The starting design is a 66-residue minibinder that lays its strands and an acidic loop against an arginine-rich helix of its target, a DUF6950 family protein from Brevundimonas.

Target sequence: MMNSPCGVGSPIAAPSTSAVKPSGFGVPETRRLAISSLDCEARSLRQSEERVELDAFLERMACRAFDDGVADCGLVLADWVMTVRGCDDPAAHLRGQYRTLRGRVRLLRRLGEMEAVVTDCADRAGLQKTANPVRGDVGVIEKSGQLYGGICLGQRWALQGDGLVTWVPDRIICAWSV

Starting binder: VRIEEINDDDGDGPDDALLELIAPDGTRYRIVVIREDGRWTPVFVDPMSRADQRAVELYVRRRFNQ

Computed backbone of the complex, before any changes:
Amino acid sequence: MMNSPCGVGSPIAAPSTSAVKPSGFGVPETRRLAISSLDCEARSLRQSEERVELDAFLERMACRAFDDGVADCGLVLADWVMTVRGCDDPAAHLRGQYRTLRGRVRLLRRLGEMEAVVTDCADRAGLQKTANPVRGDVGVIEKSGQLYGGICLGQRWALQGDGLVTWVPDRIICAWSV
Amino acid sequence: VRIEEINDDDGDGPDDALLELIAPDGTRYRIVVIREDGRWTPVFVDPMSRADQRAVELYVRRRFNQ
Repeated sequence: MMNSPCGVGSPIAAPSTSAVKPSGFGVPETRRLAISSLDCEARSLRQSEERVELDAFLERMACRAFDDGVADCGLVLADWVMTVRGCDDPAAHLRGQYRTLRGRVRLLRRLGEMEAVVTDCADRAGLQKTANPVRGDVGVIEKSGQLYGGICLGQRWALQGDGLVTWVPDRIICAWSV
Repeated sequence: VRIEEINDDDGDGPDDALLELIAPDGTRYRIVVIREDGRWTPVFVDPMSRADQRAVELYVRRRFNQ
């Protein structure tokens, strides 16, 4: 789960200020269908609730500075999974084990690198692997030869940098349904 | 491009170092250099071009792996 910080061409500088959220993030429609069933309203509310929950999480990412061992692009995936699933922390064994970039790199090398670490955490959370990640799923992506943890937004993926960074990955290495 | 060695108080010991590559536009890319089995190896943590990675590799060879 531990990966380098995110940022398109600005690894130490603040993350890119490019538009990180598409407009229209889900507010429930206020117009009620005149003959809607409870099932129709329940589906619409669940979809809206899911969009609002991710939107709120992304806004929290946007307001956070990158902090190794607290708010980095690996641990933020565990935070999101706990938010959605209400599960025990799948990265509990990693928290507090590093506080610097050098410490993170050493831990990742010891544990088999980003893909292995994130896979172990996903297994601890009971997540199912998916070849077709959708909005809200988590995974490991490749950008310019490096691996990062991210949350799928569709074509773009959200990553924790100094604030929120979004990228279109060069490749999706592995992903899990959340 | 320039490459700087960064001194910080949070270093993990004599077997690692922190570098930054500074692009012409002032963008800074981080590199951790780790010594394993007597050899220093760069670990790239930010996306950067292959040309910039090669520049870092040469710097590490010249500066750390004499």

All structures and binding effects described here come from calculation, and none is an experimental observation.

Binder Asp16 forms salt bridges with target Arg102 and Arg106, and binder Glu36 pairs with target Arg109. The binder's Val32, Ile34, Val43 and Val45 make a nonpolar patch over target Leu101 and Val105, while its Pro47 rests against target Ser144, Tyr148 and Trp167. Each round makes replacements in the reference, meaning the best design so far, and is judged against it.

## Round 1: D12F

What happens when D12F puts an aromatic ring in the binder's acidic loop? Predicted affinity falls sharply, and the starting design remains the reference. Asp12 lies against target Arg102 and hydrogen bonds to the backbone of target Gly103. A phenylalanine side chain offers neither the charge nor the hydrogen bond, which may explain the loss, although the variant cannot be placed reliably enough to read its contacts.

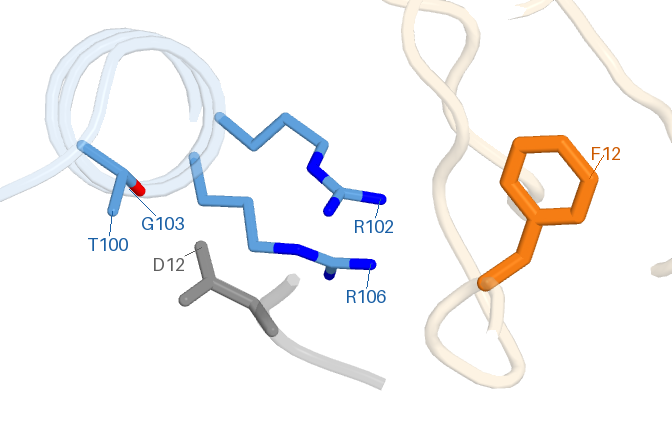
D12F overlaid on the earlier pose near target Thr100, Arg102, Gly103 and Arg106, with the old side chain gray, the new one orange and target residues blue. The close-ups each come from a single predicted structure, whose polar contacts are dashed; the description keeps to bonds found in a majority of the models.

## Round 2: V45T

Does it matter if V45T trades a methyl group for a hydroxyl in another binder loop? Computed binding hardly moves, so Val45 stays. Threonine has valine's branched shape and keeps the contact with target Leu101. The binder shifts, and the backbone at position 45 gains a hydrogen bond to target Tyr148, without a clear net benefit.

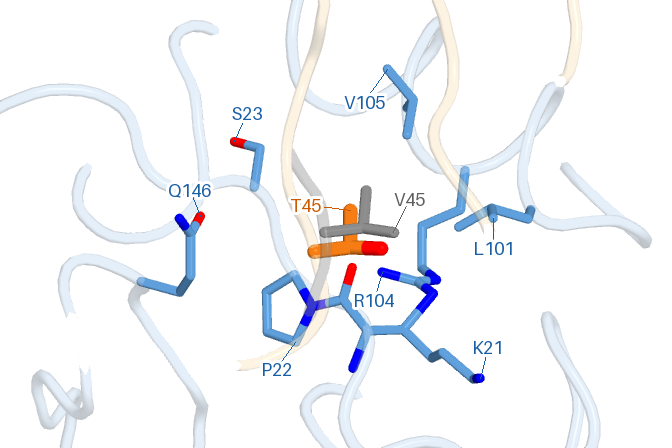
V45T among target residues including Leu101, Arg104, Val105 and Gln146.

## Round 3: G13N

What comes of giving a loop glycine a side chain with G13N? The variant is a better predicted binder and becomes the reference. Gly13 has no lasting target contact, and Asn13 only grazes target Arg102 and Arg106. However, the binder settles differently: its Asp10 gains a hydrogen bond to target Thr100 and a salt bridge to Arg106, while its Pro47 leaves target Ser144. The benefit may therefore be indirect, arising from the loop's shape.

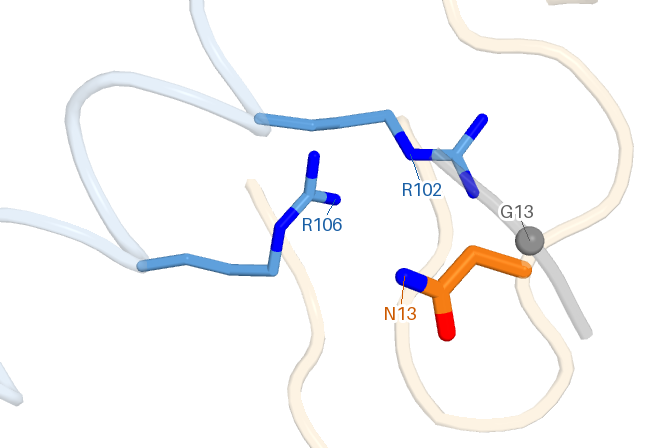
G13N beside target Arg102 and Arg106.

## Round 4: R39V

Does removing a positive charge from the binder's fourth strand, through R39V, make a difference? The calculation shows no real preference, and Arg39 is retained. Neither residue makes sustained contact with the target. The salt bridge from binder Asp10 to target Arg106 disappears, suggesting that this pairing is worth little alone.

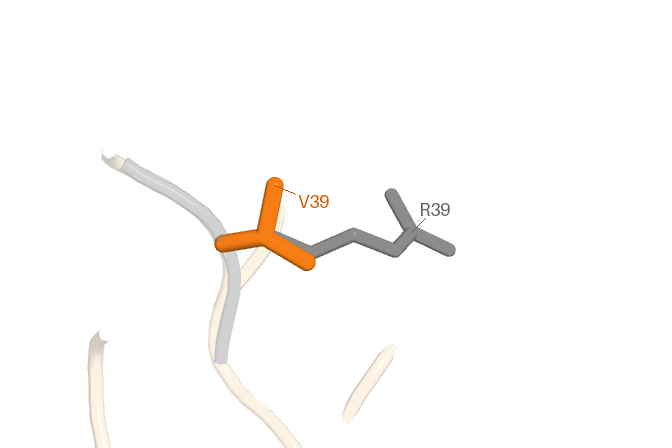
R39V, with the old binder overlaid on the new pose and no target residue close enough to draw.

## Round 5: R30A and F44L

How does the binder fare when R30A and F44L shrink side chains on its third and fourth strands? Computed binding goes down, and neither replacement is kept. Arg30 rests on target Leu101, which Ala30 scarcely reaches; phenylalanine and leucine at position 44 both just brush target Gln146. Lost packing may outweigh any relief from removing a positive charge near target Arg104, but the two replacements cannot be judged separately.

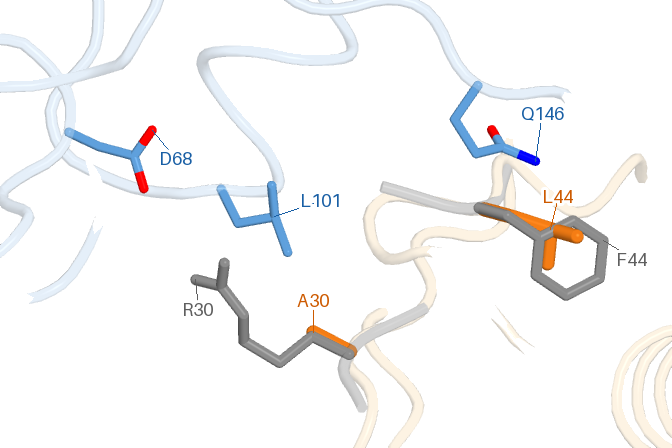
R30A and F44L with target Asp68, Leu101 and Gln146.

## Round 6: D46E

What if D46E lengthens an acidic loop side chain by one carbon? Predicted affinity is essentially unchanged, and the reference stands. Asp46 skims target Gln146 and Tyr148, whereas Glu46 makes an equally faint contact with target Ser4. With the charge preserved and no close partner for either residue, length seems to matter little here.

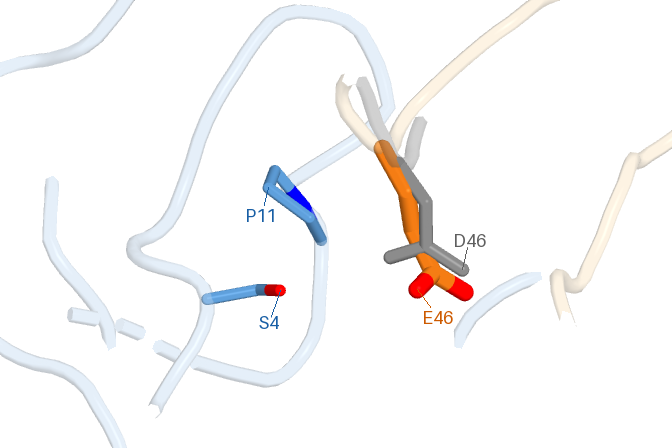
D46E near target Ser4 and Pro11, with the old binder overlaid on the new pose.

## Round 7: L18D

How does an acid serve on the binder's second strand, as in L18D? It is disfavored by the calculation, so Leu18 remains. Leucine lies against target Arg102; aspartate keeps that contact and adds a salt bridge, while binder Asp10 loses its bridge to target Arg106. Arginine has a hydrocarbon stem as well as a charged tip, and the new pairing may not repay the loss of nonpolar surface and the cost of drawing a carboxylate out of water.

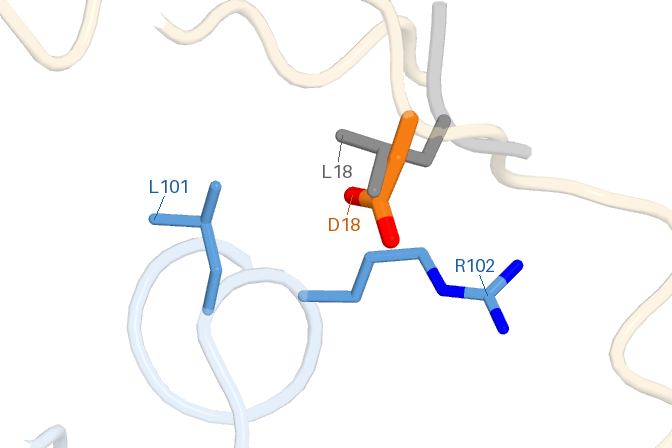
L18D next to target Leu101 and Arg102.

## Round 8: D8W

What follows when D8W brings a bulky tryptophan into the acidic loop? The result is a far poorer predicted binder, and it is set aside. Asp8 forms a salt bridge with target Arg102, but Trp8 finds no stable partner. The binder shifts, and its Asp10 loses hold of target Thr100 and Arg106. A new salt bridge from binder Arg30 to target Asp68 apparently cannot make up for the loosened loop.

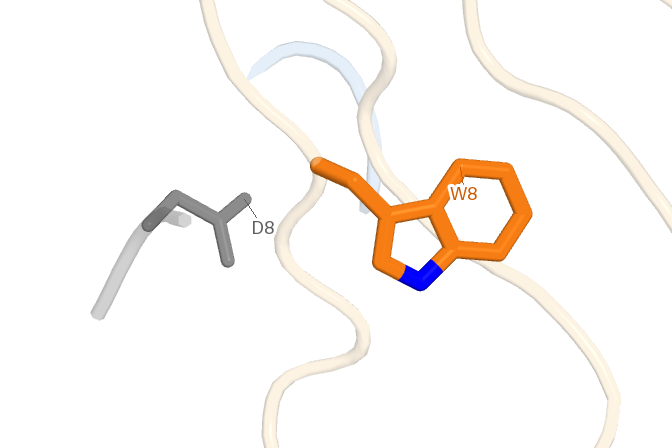
D8W, with the old binder superimposed on the new pose and no target residue in drawing range.

## Round 9: D9H

And how does the neighboring aspartate respond to D9H? Computed binding stays about level, leaving the reference as it is. Asp9 has only a glancing contact with target Thr100, and His9 has none that persists. Binder Arg30 gains a hydrogen bond to the backbone of target Ser4. The loop's acids appear to matter according to their partners, and this one has little to lose.

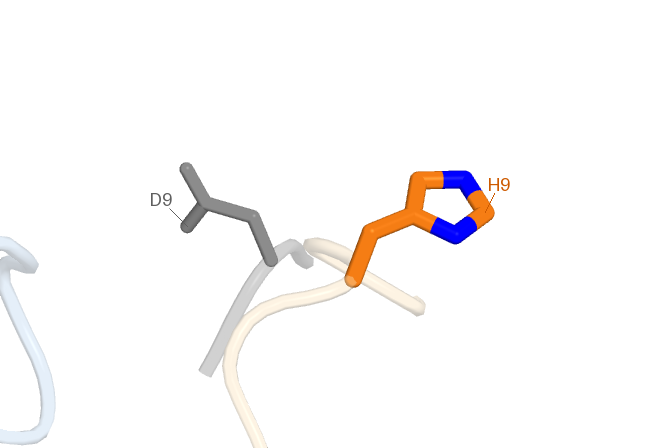
D9H, with the old binder aligned to the new pose and no target residue near enough to show.

## Round 10: V43D

What does V43D do by placing a charge on the fourth strand? Predicted affinity falls, and Val43 is kept. Both side chains sit against target Val105, a nonpolar neighbor that probably cannot compensate aspartate for the water it sheds. Elsewhere, the backbone of binder Asp15 gains a hydrogen bond to target Arg106, while binder Asp10 loses its salt bridge to that arginine.

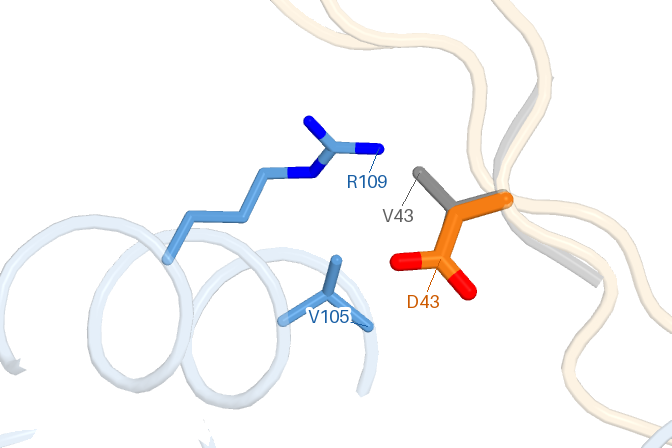
V43D by target Val105 and Arg109, with the old binder overlaid on the new pose.

## Round 11: N13L and L18Y

Where does the design go with N13L in the loop and L18Y on the second strand? The calculation disfavors the pair, and both are dropped. Leu13 loses asparagine's light contacts with target Arg102 and Arg106, and Tyr18 leans on target Leu101 instead of Arg102. Binder Asp10 also gives up its packing against target Thr100 and its bridge to Arg106. Weaker engagement of the arginines is a plausible cause, and either replacement could be responsible.

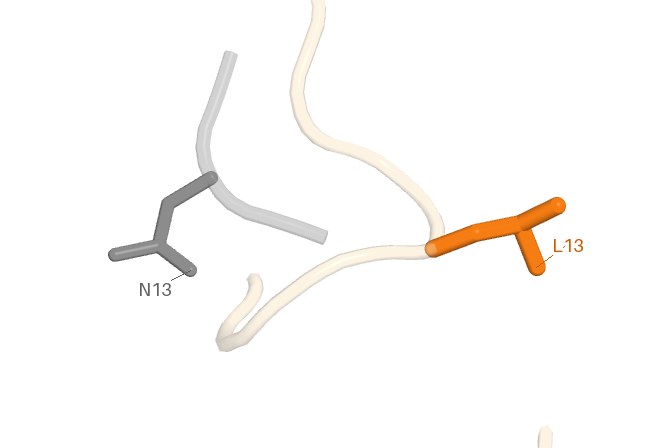
N13L, with the old binder superimposed on the new pose and no target residue close enough to appear.

## Round 12: G11D

What is the effect of yet another acid in the loop, from G11D? Computed binding goes up, making this the new reference. Gly11 merely brushes target Arg102. Asp11 nestles against target Thr100 and Arg102, hydrogen bonds to Thr100, makes a backbone hydrogen bond to Arg102 and forms a salt bridge with target Arg106. Binder Asp8 and Asp10 surrender contacts with Arg102 and Thr100, respectively, so position 11 seems better placed for the same work.

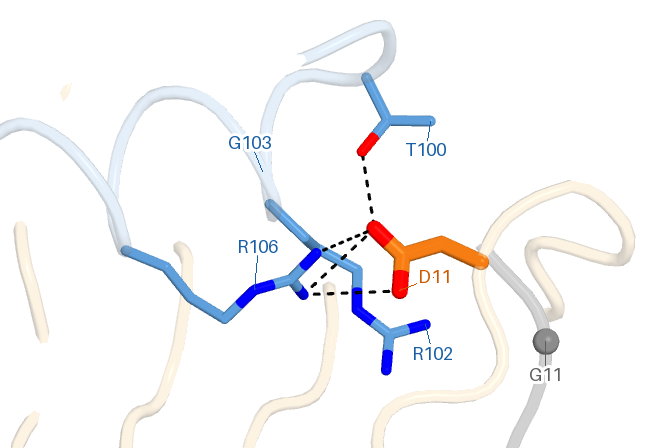
G11D with target Thr100, Arg102, Gly103 and Arg106.

## Round 13: N13D and E20Q

What if N13D adds a negative charge to the loop while E20Q removes one from the second strand? Predicted affinity falls steeply, and the reference holds. Asp13 keeps the backbone hydrogen bond to target Arg102 and the packing against target Arg106 that Asn13 now has, and adds a salt bridge to Arg106. Neither Glu20 nor Gln20 engages the target consistently. These contacts do not explain the loss; crowding of negative charges in the loop is possible, but E20Q cannot be excluded.

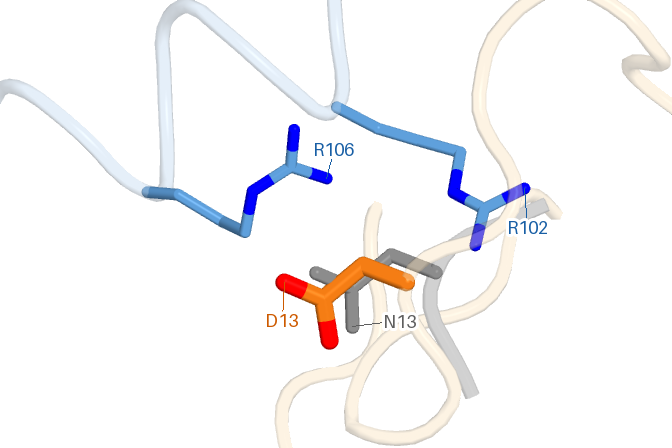
N13D alongside target Arg102 and Arg106.

## Round 14: D11S

How does a small, neutral hydrogen bonder compare when D11S puts serine in the loop? It gives a poorer predicted binder, so Asp11 stays. Ser11 retains only a faint touch on target Arg102, losing the bonds to target Thr100, Arg102 and Arg106. Binder Asn13 also loses its backbone hydrogen bond to Arg102. Binder Asp8 and Asp10 step back in, apparently less effectively, which supports the value of a carboxylate at position 11.

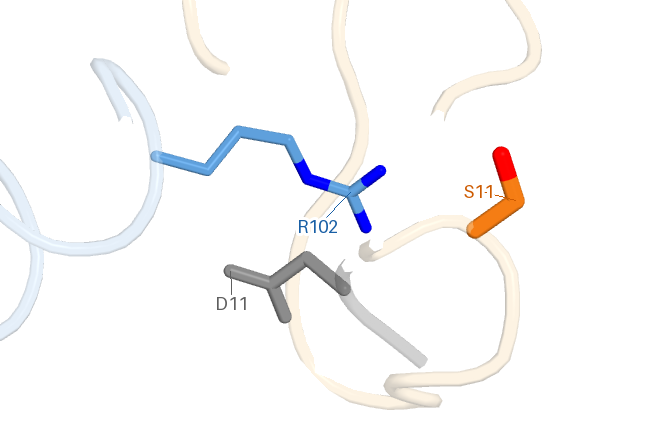
D11S near target Arg102, with the old binder aligned to the new pose.

## Round 15: I34V and Q53K

What results from combining I34V on the third strand with Q53K in the binder's helix? Predicted affinity rises, and both replacements enter the reference. The smaller Val34 stays against target Arg109 but gives up isoleucine's contact with target Val105. Gln53 only skirts target Ser144 and Gln146, whereas Lys53 hydrogen bonds to the backbone of Ser144. Lysine's long reach and amino group suit such a bond, though neither replacement is tested alone to establish the credit.

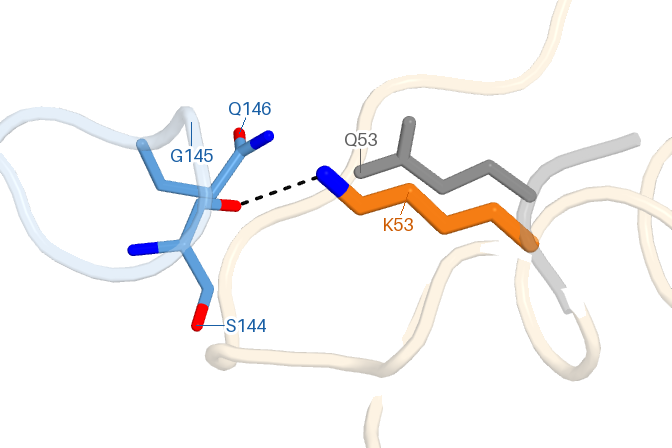
Q53K beside target Ser144, Gly145 and Gln146.

## Round 16: E36D

Does shortening an acid on the third strand with E36D change anything? Computed binding is much the same, and Glu36 remains. Both glutamate and aspartate form the salt bridge with target Arg109, whose flexible side chain can presumably accommodate either length.

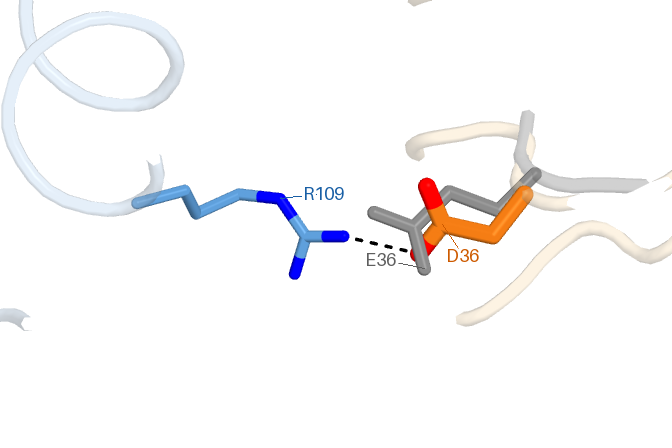
E36D opposite target Arg109.

## What the target asks of a binder

The best design overall carries G11D, G13N, I34V and Q53K. It is a far better predicted binder than the start, and its interface is modelled with confidence.

Final binder: VRIEEINDDDDDNPDDALLELIAPDGTRYRIVVVREDGRWTPVFVDPMSRADKRAVELYVRRRFNQ

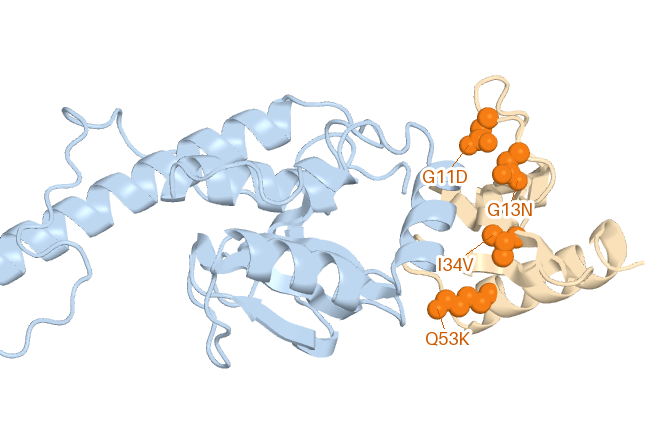
The final complex, with the target pale blue, the binder pale orange and the side chains changed from the start as orange spheres.

The predictions favor well-placed acids facing the target's arginine-rich helix. Binder Asp11 and Asp16 pair with target Arg102 and Arg106, supported by a neutral Asn13, while either acid at binder position 36 serves target Arg109. Alongside these, they favor hydrocarbon packing: binder Val32, Val43, Val45 (or threonine) and the stem of Arg30 over target Leu101 and Val105, with binder Leu18 and Val34 against target Arg102 and Arg109, respectively. Beyond the helix, binder Pro47 meets target Lys143, Tyr148 and Trp167, binder Phe44 rests on target Gln146, and binder Lys53 donates a hydrogen bond to the backbone of target Ser144.

The calculations argue against large aromatics at binder positions 8 and 12, serine at 11, and aspartate at 18 or 43. They also disfavor the pairs R30A with F44L, N13L with L18Y, and N13D with E20Q. Even on this positively charged surface, the predicted value of an added acid depends on where it sits and what it displaces.